The target is a cyclophilin TM1367-like domain-containing protein.

Target sequence: MVETKILIDFEDIGIVECTLSDENNPRTYAAVLSRIPFESRANTWGAEIYFDTPITASIENSKKKVNIGDVAYWPPGKALCLFFGPTLASKGSEPVAASPVNVIGKVTKNIDVLSKVKDGTRLMVRFT

Starting nanobody, numbered sequentially like the target: QVQLQESGGGLVQAGGSLRLSCAASRSLSGLLLMNWYRQPPGMQRELVATINSEGEGFYADSVKGRFTISRDRARNTVYLQMNSLKPEDTGVYYCNALVFNEERDRTERYWGQGTQVTVSS

Structure prediction before any mutation:
């Protein structure tokens, strides 16, 4: 298992730290790392933030039911997703994606920042 | 590049039904999500329903069991069936498409102009 720390800087709101690993989706993990750093803009979907990326990766070991704090890649939208609570697809408190995603890590610091992020918030993804 | 046009709004009595349509100017190949938002008078726009590329619908708690989102691929149209309408459902309803643009290699959002729904007591 290989781990890498990244930062996602949400302009005028705050910075979250994520720890990515190759444990569950190693091809997706490598593809994501190959394109950092980059800028994007946030979208919200319940207690999920997602944003488009320059990353290309296919469905790997994907799933819809994920955990609070999960960082995942969504192949159809070329997007990274940060889950911090229930989404419109959830039936309880657990996050559920709108379609299968490749989980590649977790938000490890400042997860509370995510609740302040709005549609259109500018962001930068970078290494520590 | 994609234009969305809502229709089907109007004045309806509480307990009634309306069917909103969102017609796209062209085929929505690359459609990732289609959303319906509403903006109540004097309030912020809020997400009401989402349909994914597989045709699966998701709903805000305030409308679950009353509203149904669906897609007709052949007509390039997404529908919102609204039943058991309440005065608090009053607002301007907007459709919104999230589309992957292969030429620009990025996602893009398109908004319709909105259609007014008024639910009287």
């Amino acid at each position: 298992m290989v781990e890498t720390k990244i930062l996602i800087d949400f302009e005028d709101i705050g910075i979250v730290e994520c720890t990515l690993s190759d444990e569950n989706n190693p091809r997706t993990y490598a593809a994501v790392l190959s394109r950092i750093p980059f800028e994007s803009r946030a979208n919200t979907w319940g207690a999920e933030i997602y944003f488009d990326t320059p990353i290309t990766a296919s469905i790997e070991n994907s799933k819809k039911k994920v955990n609070i704090g999960d960082v995942a890649y969504w192949p159809p939208g070329k997007a990274l997703c940060l889950f911090f609570g229930p989404t419109l697809a959830s039936k309880g408190s657990e996050p559920v994606a709108a379609s299968p995603v490749n989980v590649i890590g977790k938000v490890t610091k400042n997860i509370d920042v995510l609740s302040k992020v709005k549609d259109g918030t500018r962001l930068m993804v970078r290494f520590t | 590049q994609v234009q969305l046009q809502e229709s089907g709004g109007g004045l309806v009595q509480a307990g009634g039904s309306l069917r909103l349509s969102c017609a796209a100017s062209r085929s929505l190949s690359g459609l990732l999500l289609m959303n319906w938002y509403r903006q109540p008078p004097g309030m912020q726009r809020e997400l009401v329903a989402t349909i994914n590329s597989e045709g699966e619908g998701f709903y805000a708690d305030s409308v679950k069991g009353r509203f149904t989102i669906s897609r007709d691929r052949a007509r390039n149209t997404v529908y919102l069936q609204m039943n058991s309408l309440k005065p608090e459902d009053t607002g301007v309803y907007y459709c919104n498409a999230l589309v992957f643009n292969e030429e620009r290699d990025r996602t893009e959002r398109y908004w319709g102009q909105g259609t007014q729904v008024t639910v009287s007591s």

All structures and binding effects described here are computed predictions, not experimental observations.

The first variant carries D105→N in the binder's CDR3, where the aspartate forms a salt bridge with target K78. The replacement is predicted to make binding much weaker. The variant cannot be placed on the target with confidence, so its contacts are unknown. Asparagine keeps the size of aspartate but lacks its charge, which suggests that pairing with the lysine is important. The starting design remains the reference, the best design so far.

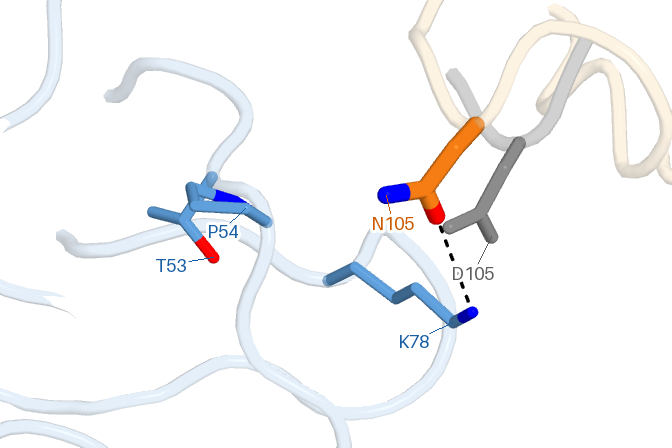
D105→N near target T53, P54 and K78, with the old side chain gray, the new one orange and target residues blue. These views use one predicted model apiece and draw its polar contacts as dashes; a bond that most other predictions lack is treated as absent in the text.

Binder L98, also in CDR3, lies against the rings of target Y50 and W74. If L98→Q is engineered into this binder, the target is expected to find it a looser partner. Again no reliable binding geometry emerges. A polar amide is probably a poor substitute for leucine against an aromatic surface, and L98 stays.

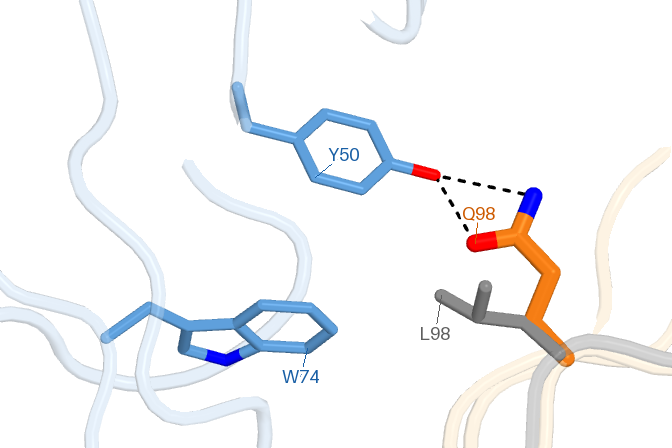
L98→Q beside target Y50 and W74.

R109→G removes a CDR3 side chain that hydrogen-bonds to target N43 and Y50. Predicted affinity for this variant goes down, and its placement is uncertain. Glycine can make neither side-chain bond and may also loosen the loop. The reference is unchanged.

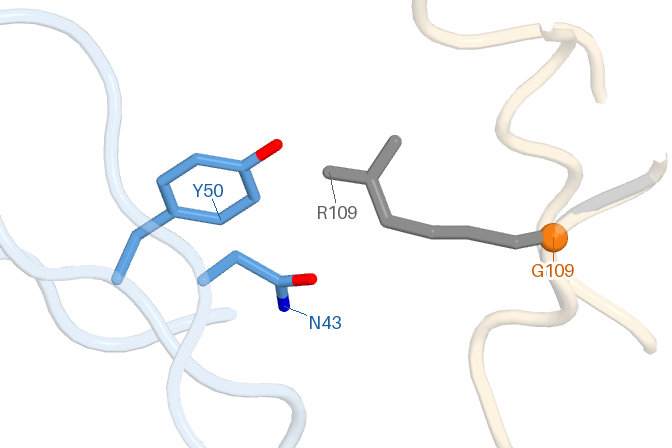
R109→G near target N43 and Y50, with the variant laid onto the earlier design's pose.

The next variant combines N52→L in CDR2 with T107→K in CDR3. Binder N52 hydrogen-bonds to the backbone of target A98, while T107 rests against target D52 and G77. The binder with both replacements should bind more avidly than the reference, according to the prediction. L52 trades the hydrogen bond for nonpolar contact with A98. K107 keeps both neighbors, adding a salt bridge to D52 and a hydrogen bond to the G77 backbone, while binder L32, L33 and L98 lose contact with target W74. This comparison cannot apportion the gain between the replacements, and both are carried forward.

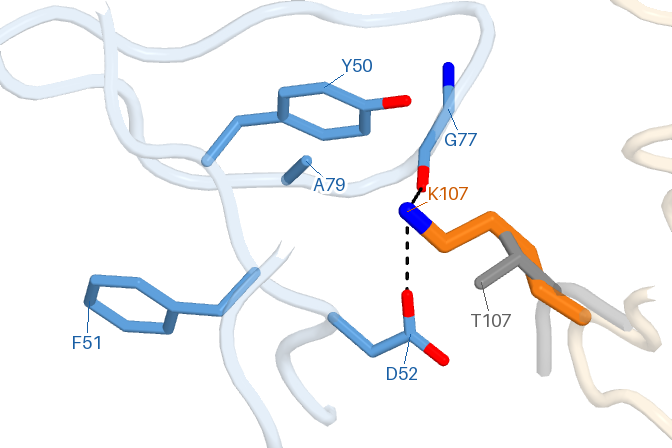
T107→K among target Y50, F51, D52, G77 and A79.

F100→L alters a CDR3 residue whose ring leans on target K78. In this binder, the replacement boosts modelled binding. The leucine only grazes P76 and K78, so new contacts do not explain the gain; a smaller side chain may let the loop settle more comfortably. L100 joins the reference.

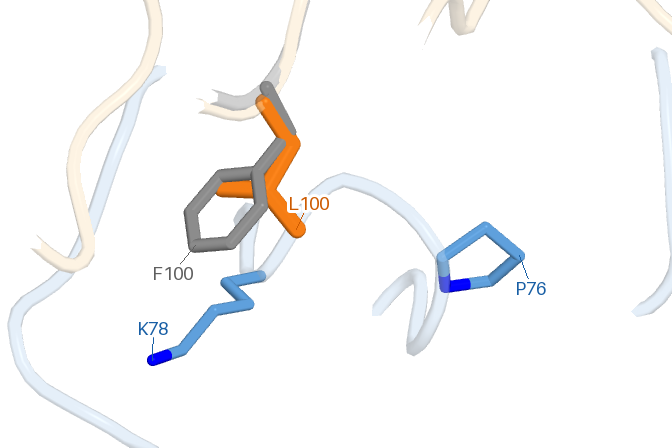
F100→L beside target P76 and K78.

Y59→F removes the hydroxyl from a CDR2 residue in marginal contact with target L88. What this does to predicted binding is leave it essentially as is. Phenylalanine brushes L88 just as lightly, suggesting that the hydroxyl contributes little. The reference keeps Y59.

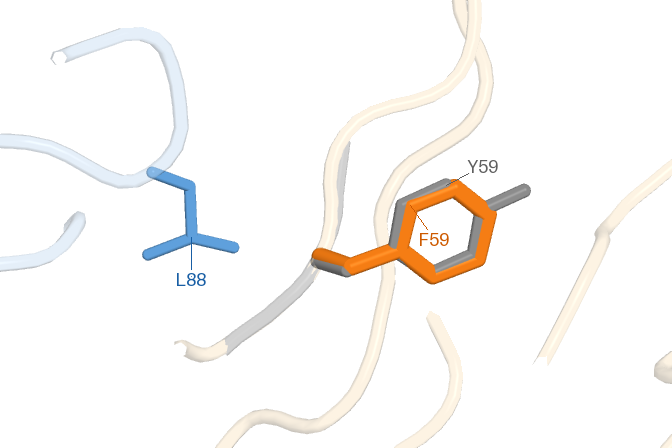
Y59→F near target L88.

L100→I moves the branch point of the binder side chain that skims target P76 and K78. The replacement makes computed binding no different to speak of. Isoleucine retains only a faint contact with P76, and this lightly engaged position seems to accept either shape. L100 is retained.

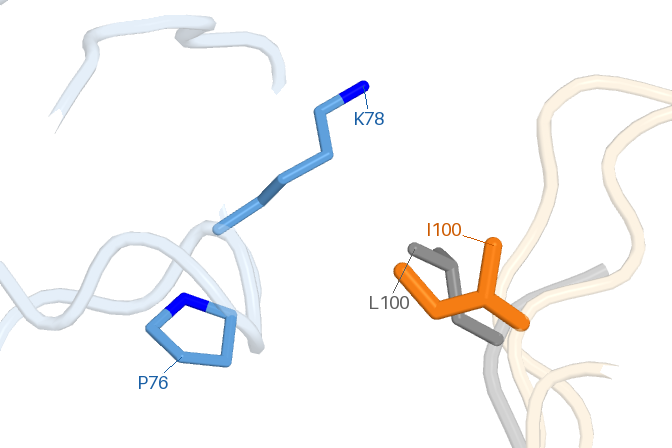
L100→I near target P76 and K78.

F58→Y adds a hydroxyl to a CDR2 ring nestled among target W45, L88, A89 and A98. With this replacement, the target is predicted to find the binder a looser partner. Tyrosine keeps all these neighbors and even gains a hydrogen bond to the A98 backbone. One plausible reading is that the bond does not repay the cost of taking a hydroxyl out of water and into a largely nonpolar site. F58 stays.

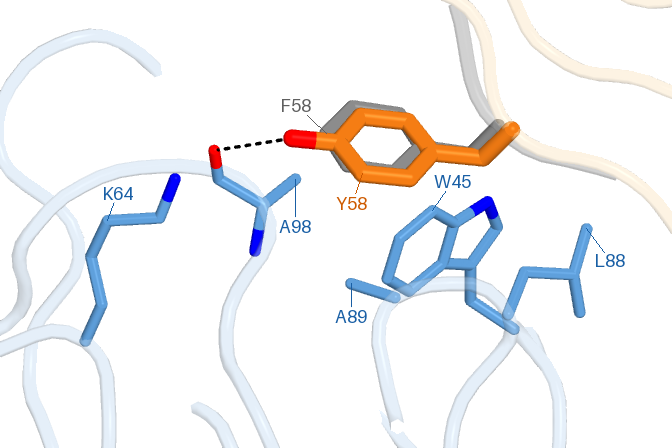
F58→Y with target W45, K64, L88, A89 and A98.

K107→T restores the binder's original threonine, giving up the lysine's salt bridge to target D52 and its hydrogen bond to the G77 backbone. Predicted affinity goes up sharply, and the variant becomes the reference. T107 sits against D52 and hydrogen-bonds to it through both backbone and side chain, while binder L32 regains contact with target W74. The short residue apparently allows a closer fit than the long, flexible lysine. By inference, the earlier paired gain came from N52→L, despite T107→K.

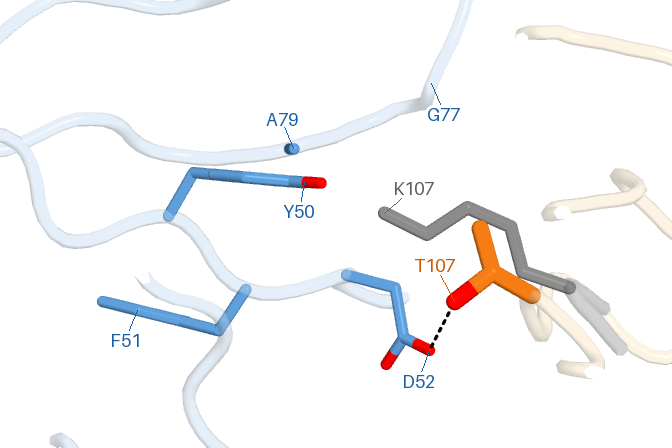
K107→T among target Y50, F51, D52, G77 and A79.

R109→H shortens the binder side chain that hydrogen-bonds to target N43 and Y50. The binder with this replacement is expected to bind more avidly than the reference. Histidine keeps only the bond to N43, so the one to Y50 appears dispensable. Taken with the glycine variant, this suggests that the site favors a side chain able to reach N43, and that a compact ring does so at less cost than a flexible arginine. H109 is carried forward.

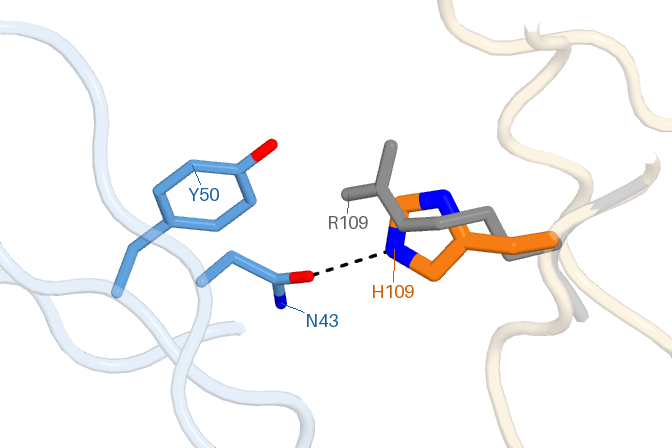
R109→H beside target N43 and Y50.

L32→N changes a CDR1 leucine that now lies across target W74, P76 and G77. In this binder, the replacement greatly reduces predicted binding. Asparagine touches P76 and hydrogen-bonds to its backbone but loses W74 and G77, although binder L33 picks up contact with W74. The polar bond seems a poor exchange for leucine's coverage of this patch, and L32 stays.

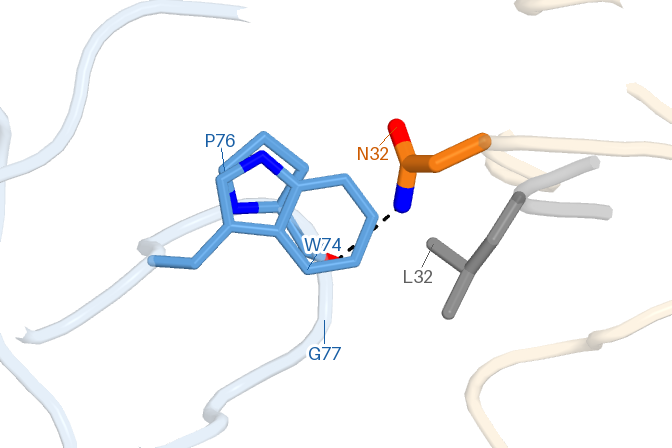
L32→N beside target W74, P76 and G77.

R106→V and T107→A come together in CDR3. Binder R106 forms a salt bridge with target D52 and a hydrogen bond to the backbone of target E39, while T107 hydrogen-bonds to D52. What the pair does to modelled binding is weaken it. Valine scarcely reaches D52, and alanine touches it without hydrogen bonding. Loss of this polar network is the likely cause, though neither replacement can be blamed individually. Neither is kept.

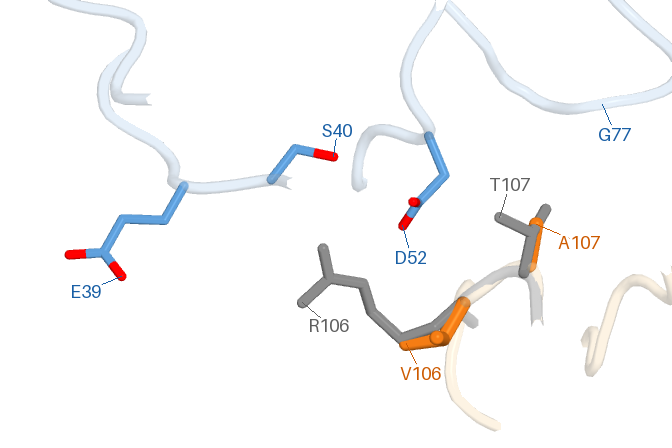
R106→V and T107→A with target E39, S40, D52 and G77.

E54→N removes a charge from a CDR2 position that has no persistent contact with the target. The replacement makes predicted binding about the same. Asparagine finds no steady partner either, as expected of a residue outside the interface. The reference keeps E54.

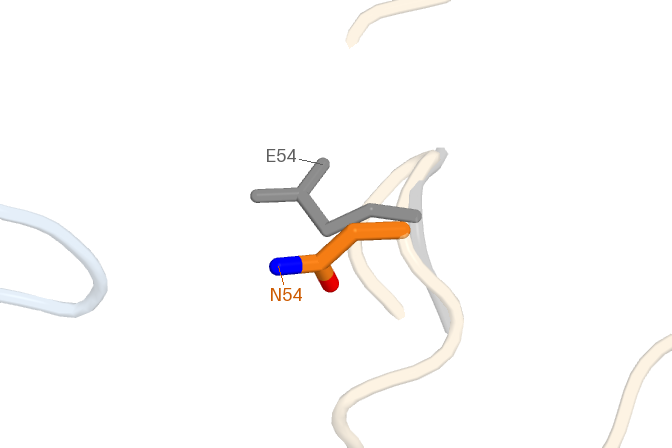
E54→N, with no target residue close enough to be drawn.

Another variant pairs L32→Y in CDR1 with T50→I in CDR2. Binder L32 covers target W74, P76 and G77, and binder T50 both touches and hydrogen-bonds to target W45. If both replacements are engineered in, the target is expected to find the binder a far looser partner. No dependable arrangement of the complex is obtained. Isoleucine cannot make threonine's hydrogen bond and both new residues are bulkier, but this variant alone cannot separate their effects. The reference stands.

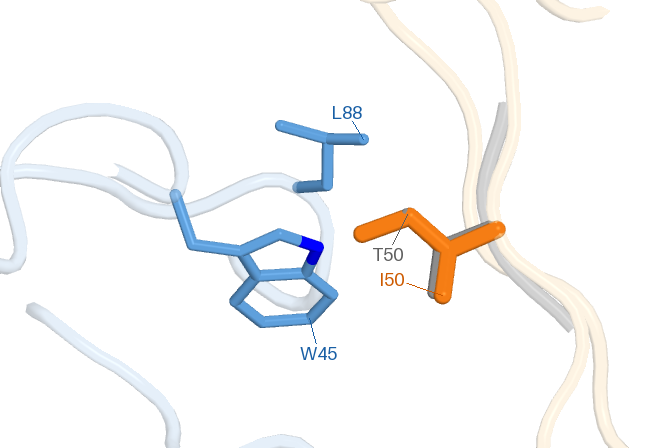
T50→I near target W45 and L88, with the variant laid onto the earlier design's pose.

L32→Y is then made alone, again replacing the leucine that spans target W74, P76 and G77. Predicted affinity goes down, though less steeply than for the pair, and L32 stays. Tyrosine contacts P76 and G77 and hydrogen-bonds to the P76 backbone. Like asparagine, it loses W74, which suggests that this bond does not compensate for leucine's fit against the tryptophan. The larger loss with the pair implies that T50→I adds a penalty, at least alongside Y32.

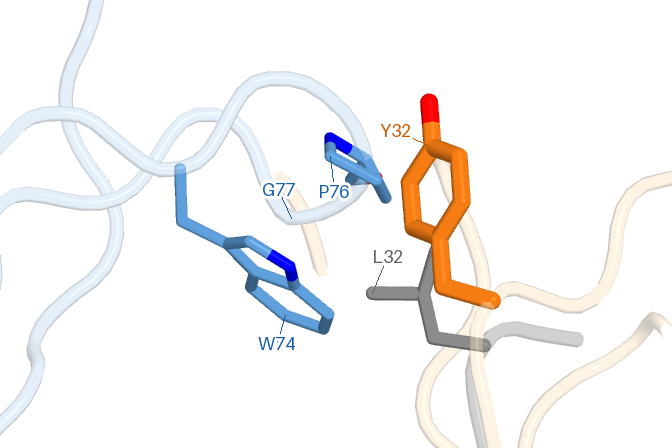
L32→Y beside target W74, P76 and G77.

The best design overall carries N52→L, F100→L and R109→H. It is predicted to bind far better than the starting nanobody, and its interface is modelled with confidence.

Final sequence: QVQLQESGGGLVQAGGSLRLSCAASRSLSGLLLMNWYRQPPGMQRELVATILSEGEGFYADSVKGRFTISRDRARNTVYLQMNSLKPEDTGVYYCNALVLNEERDRTEHYWGQGTQVTVSS

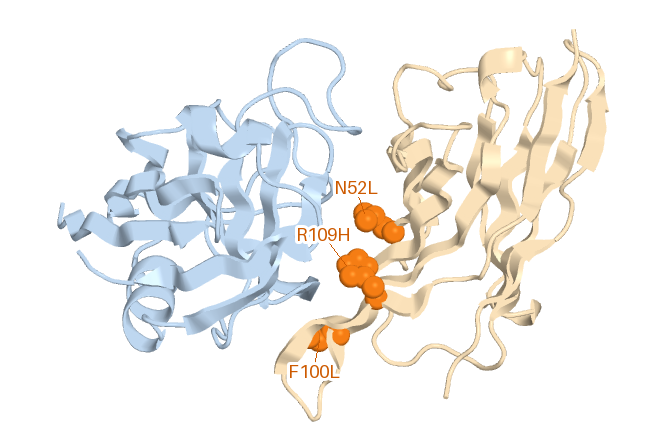
The final complex, with the target pale blue, the binder pale orange and side chains that differ from the start as orange spheres.

For this target, the predictions favor nonpolar side chains on its aromatic and aliphatic patches: binder L32 against W74, P76 and G77, binder F58 among W45, L88, A89 and A98, and binder L98 against Y50. Leucine also appears preferable at binder position 52, beside target A98, and leucine or isoleucine suits position 100 better than phenylalanine.

The favored polar contacts are specific. Binder D105 pairs with target K78, binder R106 and T107 engage target D52, binder H109 bonds to target N43, and binder T50 bonds to target W45. The salt bridge from binder E56 to target K64 and the contact of framework L47 with target L88 are present but untested, while binder positions 54 and 59 tolerate the conservative replacements tried.

The predictions argue against neutralizing D105, placing lysine at 107 or glycine at 109, stripping the polar groups from 106 and 107 together, and adding polar groups at 32, 58 or 98. An extra hydrogen bond or salt bridge is not in itself a gain here; the favored side chains are those that match the shape and polarity of the surface they meet.